The starting design is a 126-residue nanobody that sits across strands, loops and helices of its target, a pyridoxamine 5'-phosphate oxidase N-terminal domain-containing protein from Pseudomonadota. All structures and binding outcomes described here are predicted by computation, and none is measured.

Target sequence, possibly one domain of the protein: MPEAHMARVRELLAGHSTITLATVHEGHSWAAAVFYASDADLNLYFVSDLKTRHGRDLHHDARVTGAVNHDVSTWGEVIGLQIEGRAVVLEGEGRLNALDTYLKKFPDVQRLFDKPKDASERVIAERLQRAPFWRLTPSWLRLIDSTKGFGWKWETPLPL

Starting binder sequence: QVQLVESGGGLVQAGDSLRLSCAASGRTKFITLIAWFRQAPGKEREFVAAINWLDGSTYYADSVRGRFTISKDNAKNTVNLRMNSLKSEDTAIYYCAAEALGIVPEGFRESDFNYWGQGTQVTVSS

Residues are numbered sequentially along each chain, not by an antibody scheme. The binder's CDR3 loop makes most of the contacts. Its Leu101, Ile103 and Asn114 cover a largely nonpolar target surface that includes Val47, Ile124 and Leu128. Binder Val104 pairs backbone to backbone with target Val47 and Asp49, and binder Asp112 forms a salt bridge with target Arg127. In CDR1, Arg27 pairs with target Asp108, and Phe30 rests on target Phe35 and Phe106. In CDR2, Leu54 lies over target Thr18 and the strand from Ala33 to Phe35.

Each design adds substitutions to the template, meaning the best binder so far, and is compared with it.

## Design 1: E106D/N114V

In silico, E106D/N114V should raise affinity for the target. Like the glutamate it replaces, binder Asp106 hydrogen-bonds through its backbone to target Asp49, despite their like charges. It also adds contact with target Thr52 and a hydrogen bond to the backbone of target Lys51, so the shorter acid may fit this loop more closely.

Binder Val114 meets target Ile124 as the asparagine does, but offers it a nonpolar surface. Elsewhere, binder Leu54 loses contact with target Val34. Either substitution could explain the gain, and both enter the template.

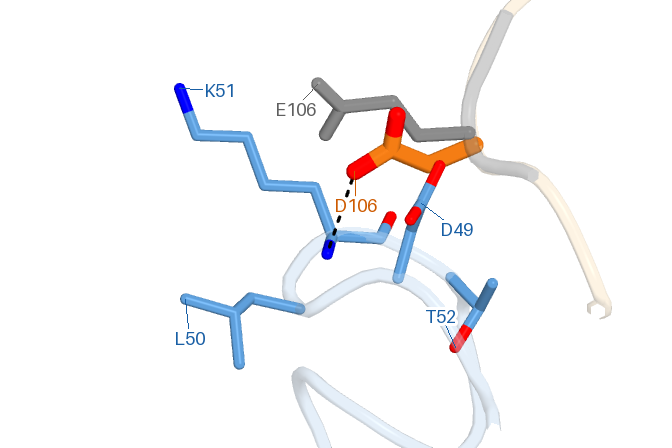
E106D is shown beside target Asp49, Lys51 and Thr52, with the old side chain in gray, the new one in orange and target residues in blue. Each close-up shows one of several predicted models, with close polar atoms joined by dashes; the text goes by what most predictions agree on, which may be fewer bonds.

## Design 2: L101F/G102T/Y115D

The predicted effect of L101F/G102T/Y115D on binding is strongly negative. The variant cannot be placed reliably on the target, so only the old contacts offer clues. Binder Leu101 nestles against target Leu112 and Ile124, while binder Gly102 grazes target Phe35, Val47 and Tyr102. An aromatic ring and a branched side chain may crowd this region. Binder Tyr115 has no consistent target contact, though replacing it could affect the loop itself. The template is unchanged.

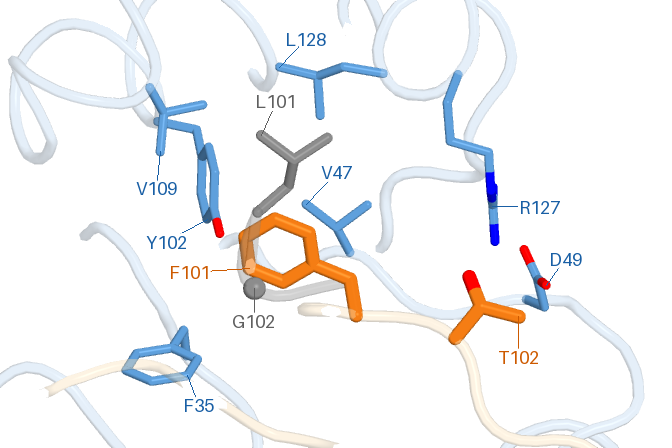
L101F and G102T are overlaid on the template's pose, near target Phe35, Val47, Tyr102 and Leu128.

## Design 3: L101M/V114L

Compared with the template, the L101M/V114L variant is predicted to bind better. Binder Met101 keeps the backbone hydrogen bond to target Tyr102 and the contact with target Ile124, and exchanges target Leu112 for Arg127. Binder Leu114 stays on target Ile124, and binder Leu54 regains target Val34. Flexible methionine and the longer leucine may settle more closely against the target helix in this pose, although their contributions cannot be separated. Both are carried forward.

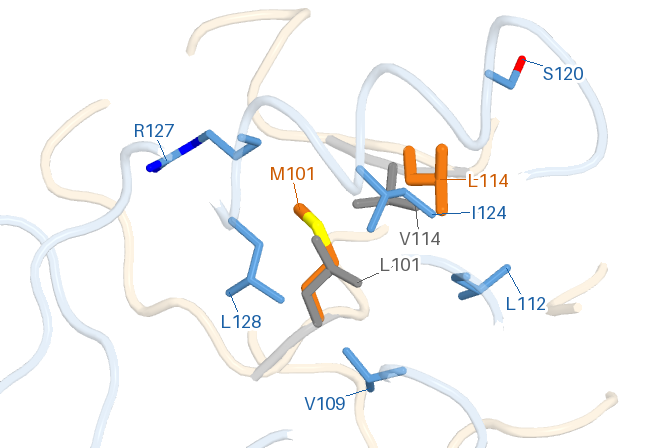
L101M and V114L are shown with target Leu112, Ile124, Arg127 and Leu128.

## Design 4: E99D/A100V/V104S

According to the calculations, E99D/A100V/V104S should sharply lower affinity. No dependable bound arrangement emerges. In the template, binder Glu99 and Ala100 make no lasting target contact, whereas binder Val104 lies against target Ser48 and His54 and pairs with the neighboring backbone. Serine offers less nonpolar surface and less preference for an extended backbone, which makes V104S a plausible but unisolated cause. None of the three is kept.

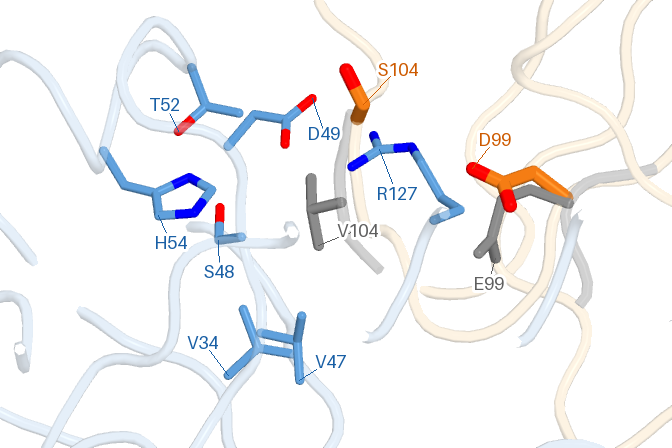
V104S and E99D are superimposed on the template's pose, with target Val47, Ser48, Asp49 and His54.

## Design 5: P105S/L114V

The modelled effect of P105S/L114V on binding is strongly negative. The variant's position on the target is uncertain. Binder Pro105 only brushes target Asp49, Thr52 and Arg127 in the template, but its ring restricts the backbone and may hold CDR3 in the shape this pose needs. L114V shortens a side chain resting on target Ile124. Because Design 1 accommodates that valine, suspicion falls more on P105S or on the combination. The template stays.

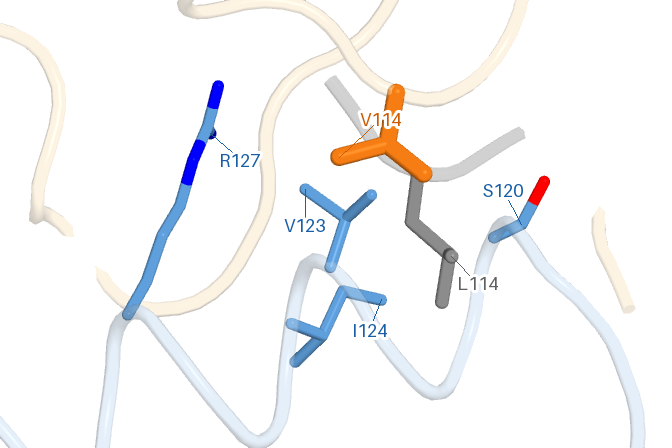
L114V is shown beside target Ser120, Val123, Ile124 and Arg127.

## Design 6: I103L/G107D

Set against the template, the I103L/G107D variant has better computed binding. Binder Leu103 retains the isoleucine's contacts with target Val47 and Arg127, gives up target Leu128 and Ala131, and reaches target Ser48. Binder Asp107 makes only glancing contact with target Asp49, where the glycine has no regular partner.

New hydrogen bonds link binder Asp55 to the backbone of target Ala33, and the backbone of binder Val104 to target Ser48. Binder Leu114 also gains target Glu121. The benefit may therefore come from better seating across the interface, and both substitutions join the template.

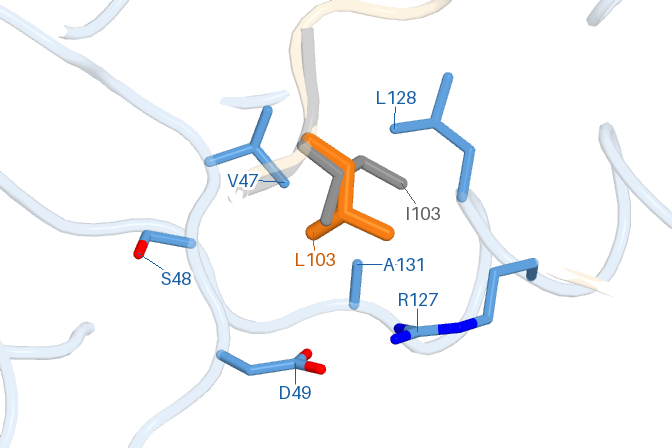
I103L is shown among target Val47, Ser48, Arg127, Leu128 and Ala131.

## Design 7: P105S/L114V

In silico, P105S/L114V should greatly lower the affinity of the updated template. The binder moves to a different pose, with its Ser105 against target Lys51 and its Val114 on target Val123 and Ile124, away from Glu121. Some contacts appear, including a hydrogen bond from binder Asp106 to the backbone of target Arg53. However, binder Leu54 leaves target Thr18 and Val34, and binder Met101 loses its backbone hydrogen bond to target Tyr102. The weakened CDR2 packing may help explain why the losses outweigh the gains. The pair is not kept.

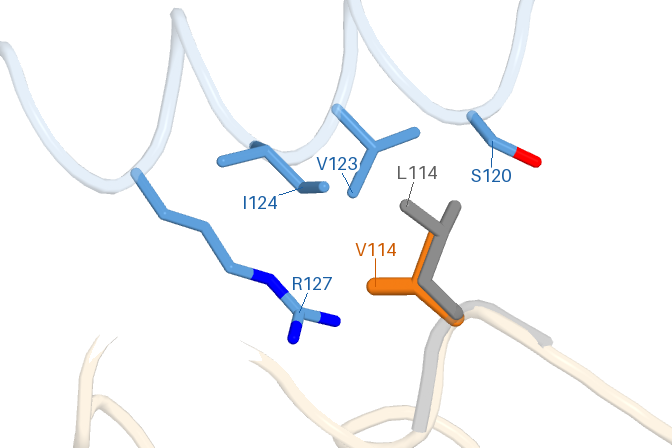
L114V is shown near target Val123 and Ile124, with the template laid onto the new pose.

## Design 8: A100V/M101L/P105S

The expected effect of A100V/M101L/P105S on binding is strongly negative. No trustworthy model of the complex results. In the template, binder Ala100 skims target Val109, and binder Met101 lies against target Ile124, Arg127 and Leu128. Both side chains change shape, but the substitution shared with Designs 5 and 7 is P105S. This suggests, without proving, that the proline supports the loop in this template, which is retained.

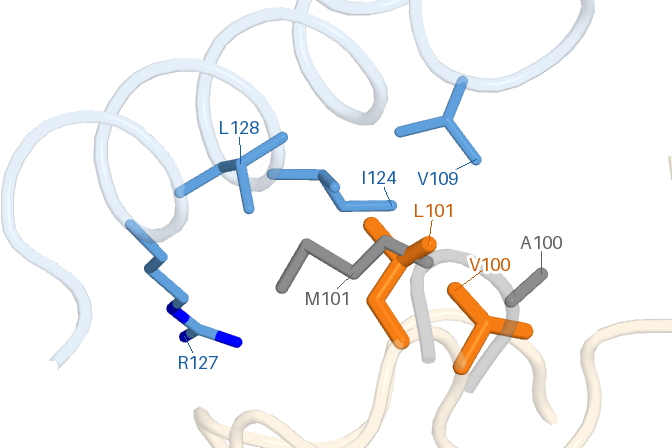
M101L and A100V are shown with target Val109, Ile124, Arg127 and Leu128.

## Design 9: N52K/L54F/D112W

Relative to the template, the N52K/L54F/D112W variant is predicted to bind far worse. It finds no well-defined placement. Phenylalanine may be too bulky where binder Leu54 covers the target strands, and tryptophan cannot reproduce the salt bridge between binder Asp112 and target Arg127. N52K adds a long, charged side chain at a marginal contact with target Ala33. Any of these could contribute, and all are dropped.

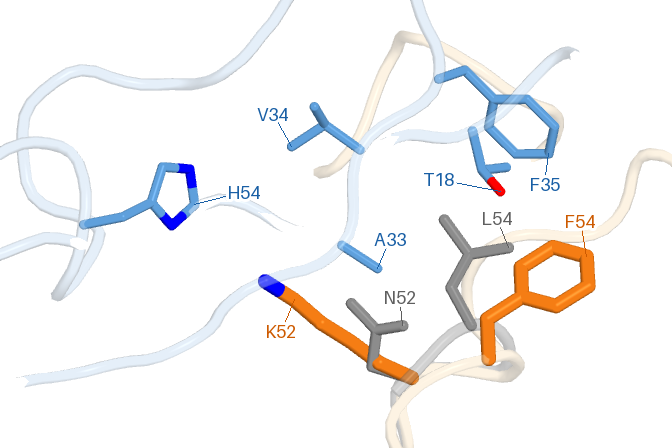
L54F and N52K are overlaid on the template's pose, beside target Thr18, Ala33, Val34 and Phe35.

## Design 10: K29R/L103V/P105K

By prediction, K29R/L103V/P105K should lower affinity substantially. Its bound geometry is unresolved. Valine may be too short to span target Val47, Ser48 and Arg127 as binder Leu103 does. P105K removes the proline's constraint and brings a positive charge near both Asp49 and Arg127 of the target. Binder Lys29 has only faint contact with target Phe35, which says little about K29R. The template stands.

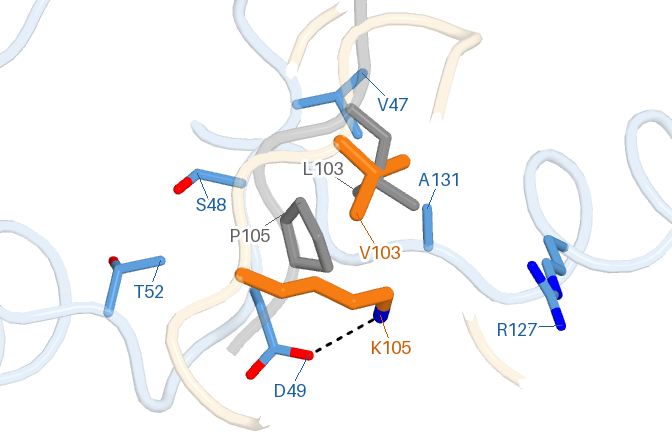
L103V and P105K are shown with target Val47, Ser48, Asp49, Thr52 and Arg127.

## Design 11: R27N/N52F/D106K

The computed effect of R27N/N52F/D106K on binding is strongly negative. The variant has no reliable pose. R27N removes the charge that pairs with target Asp108, and N52F adds bulk near target Ala33. Lysine at binder position 106 might seem to complement target Asp49, but it would also lie near target Lys51 and cannot accept a hydrogen bond from that residue's backbone as aspartate can. These possible causes remain entangled, and the template is unchanged.

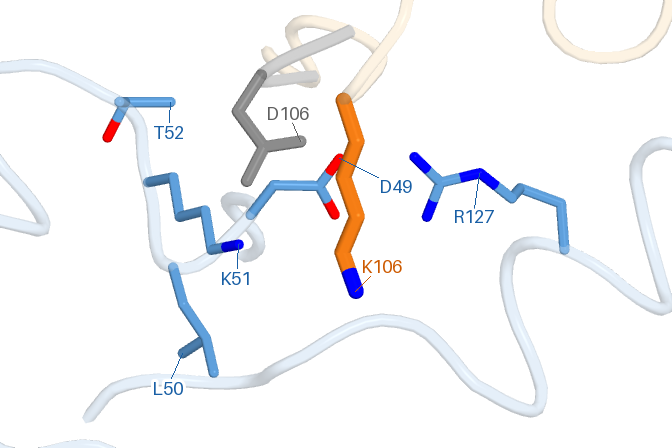
D106K is laid onto the template's pose, next to target Asp49, Lys51 and Thr52.

## Design 12: L103I/D106Q/D112E

Judged against the template, the L103I/D106Q/D112E variant has far worse predicted binding. It cannot be positioned with confidence. L103I restores a residue that earlier templates accommodate. The other substitutions lengthen binder Asp106, which bonds to the backbone of target Lys51, and binder Asp112, which pairs with target Arg127. These polar contacts may depend on reach as well as charge, although neither change is tested alone. Nothing is carried forward.

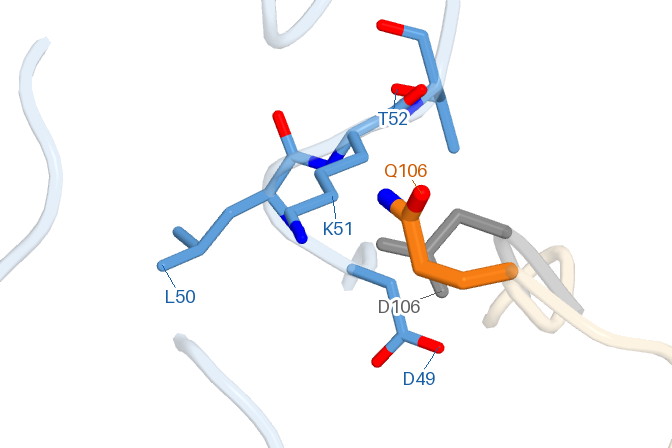
D106Q is superimposed on the template's pose, beside target Asp49, Leu50, Lys51 and Thr52.

## Design 13: M101L/V104S

In silico, M101L/V104S should lower affinity by a wide margin. No convincing complex is obtained. Leucine at binder position 101 is compatible with earlier templates, whereas V104S also appears in Design 4. The likelier cause is thus the loss of binder Val104, whose side chain meets target Ser48 and His54 and whose backbone bonds to target Val47, Ser48 and Asp49. The template is retained.

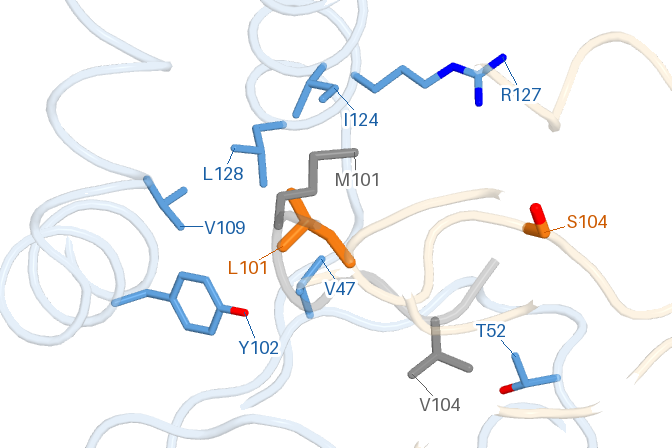
M101L and V104S are shown with target Val47, Thr52, Tyr102, Ile124 and Arg127.

## Design 14: A100V/M101L/L114V

The predicted effect of A100V/M101L/L114V on binding is positive. The pose changes, and binder Val100 now rests on target Ile124, which the alanine does not reach. Binder Leu101 moves to target Val109 and gives up the backbone hydrogen bond to target Tyr102. Binder Val114 covers target Val123 and Ile124, and its backbone bonds to target Ser120.

Binder Leu103 and Val104 gain contact with target Leu128 and Arg127, respectively, while Val104 loses its hydrogen bonds to target Val47 and Ser48. Broader nonpolar packing on the helices appears to outweigh these losses and the approach of binder Arg27 to the like-charged target Arg111. Each substitution also occurs in a design predicted to bind far worse, so the combination evidently matters. All three enter the template.

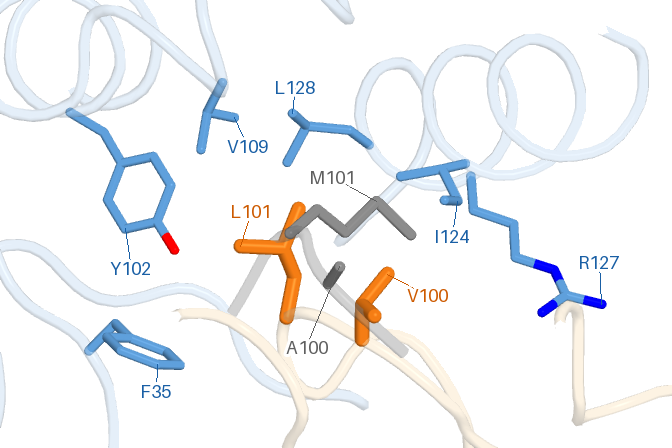
M101L and A100V are shown among target Tyr102, Val109, Ile124 and Leu128.

## Design 15: E99D/P105S/E110P

Compared with the template, the E99D/P105S/E110P variant is predicted to bind about equally well. Binder positions 99 and 110 have no persistent target contact before or after. Binder Ser105 keeps the proline's contact with target Asp49 and adds target Lys51, which also gains a backbone hydrogen bond with binder Asp106 and a salt bridge with binder Asp107.

In exchange, binder Leu103 leaves target Val47, binder Val104 leaves target Arg127, and binder Val114 touches target Ser120 without its hydrogen bond. Gains and losses seem to cancel, so the proline appears replaceable in this setting. The template stays as it is.

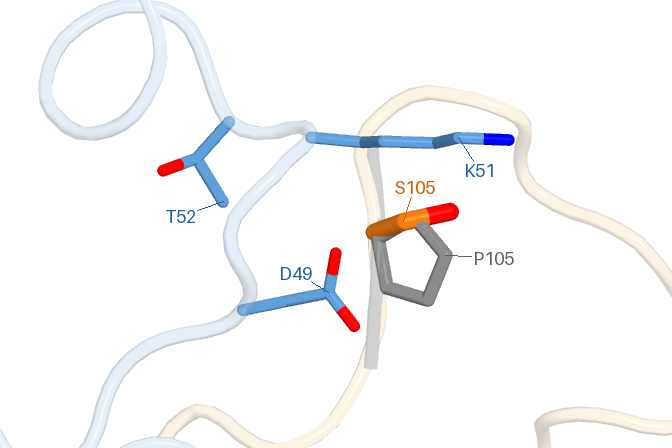
P105S is shown beside target Asp49, Lys51 and Thr52.

## The resulting binder and the target's preferences

Design 14 is the best overall and is predicted to bind far better than the starting design, with a confidently modelled interface. Its net substitutions are A100V/I103L/E106D/G107D/N114V.

Final binder sequence: QVQLVESGGGLVQAGDSLRLSCAASGRTKFITLIAWFRQAPGKEREFVAAINWLDGSTYYADSVRGRFTISKDNAKNTVNLRMNSLKSEDTAIYYCAAEVLGLVPDDFRESDFVYWGQGTQVTVSS

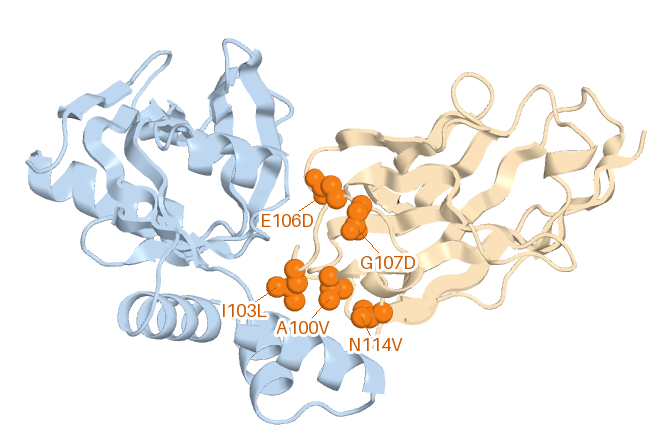
The whole final complex is shown with the target in pale blue, the binder in pale orange and the side chains that differ from the start as orange spheres.

The predictions favor an aliphatic CDR3 face. Binder Val100 and Val114, joined by Tyr115, gather around target Ile124. Binder Leu101 meets target Val109, and binder Leu103 and Val104 together cover target Val47, Arg127 and Leu128. Side-chain size seems to depend on the pose, since methionine at 101 with leucine at 114 suits the earlier arrangement. Outside CDR3, the binder's aromatic Phe30 and aliphatic Leu54 hold the patch around target Phe35.

Around this core, the favored binder keeps a positive Arg27 for target Asp108 and short acidic residues elsewhere: Asp55 at the backbone of target Ala33, Asp106 by target Thr52, and Asp112 at target Arg127, which it engages through its backbone in the final model.

The predictions argue against serine at binder position 104, aromatic bulk at 54 or 101, longer side chains at 106 or 112, and loss of the charge at 27. They also favor keeping binder Pro105, whose replacement is tolerated only in Design 15. Because every design changes several residues, these cautions describe combinations more securely than single substitutions.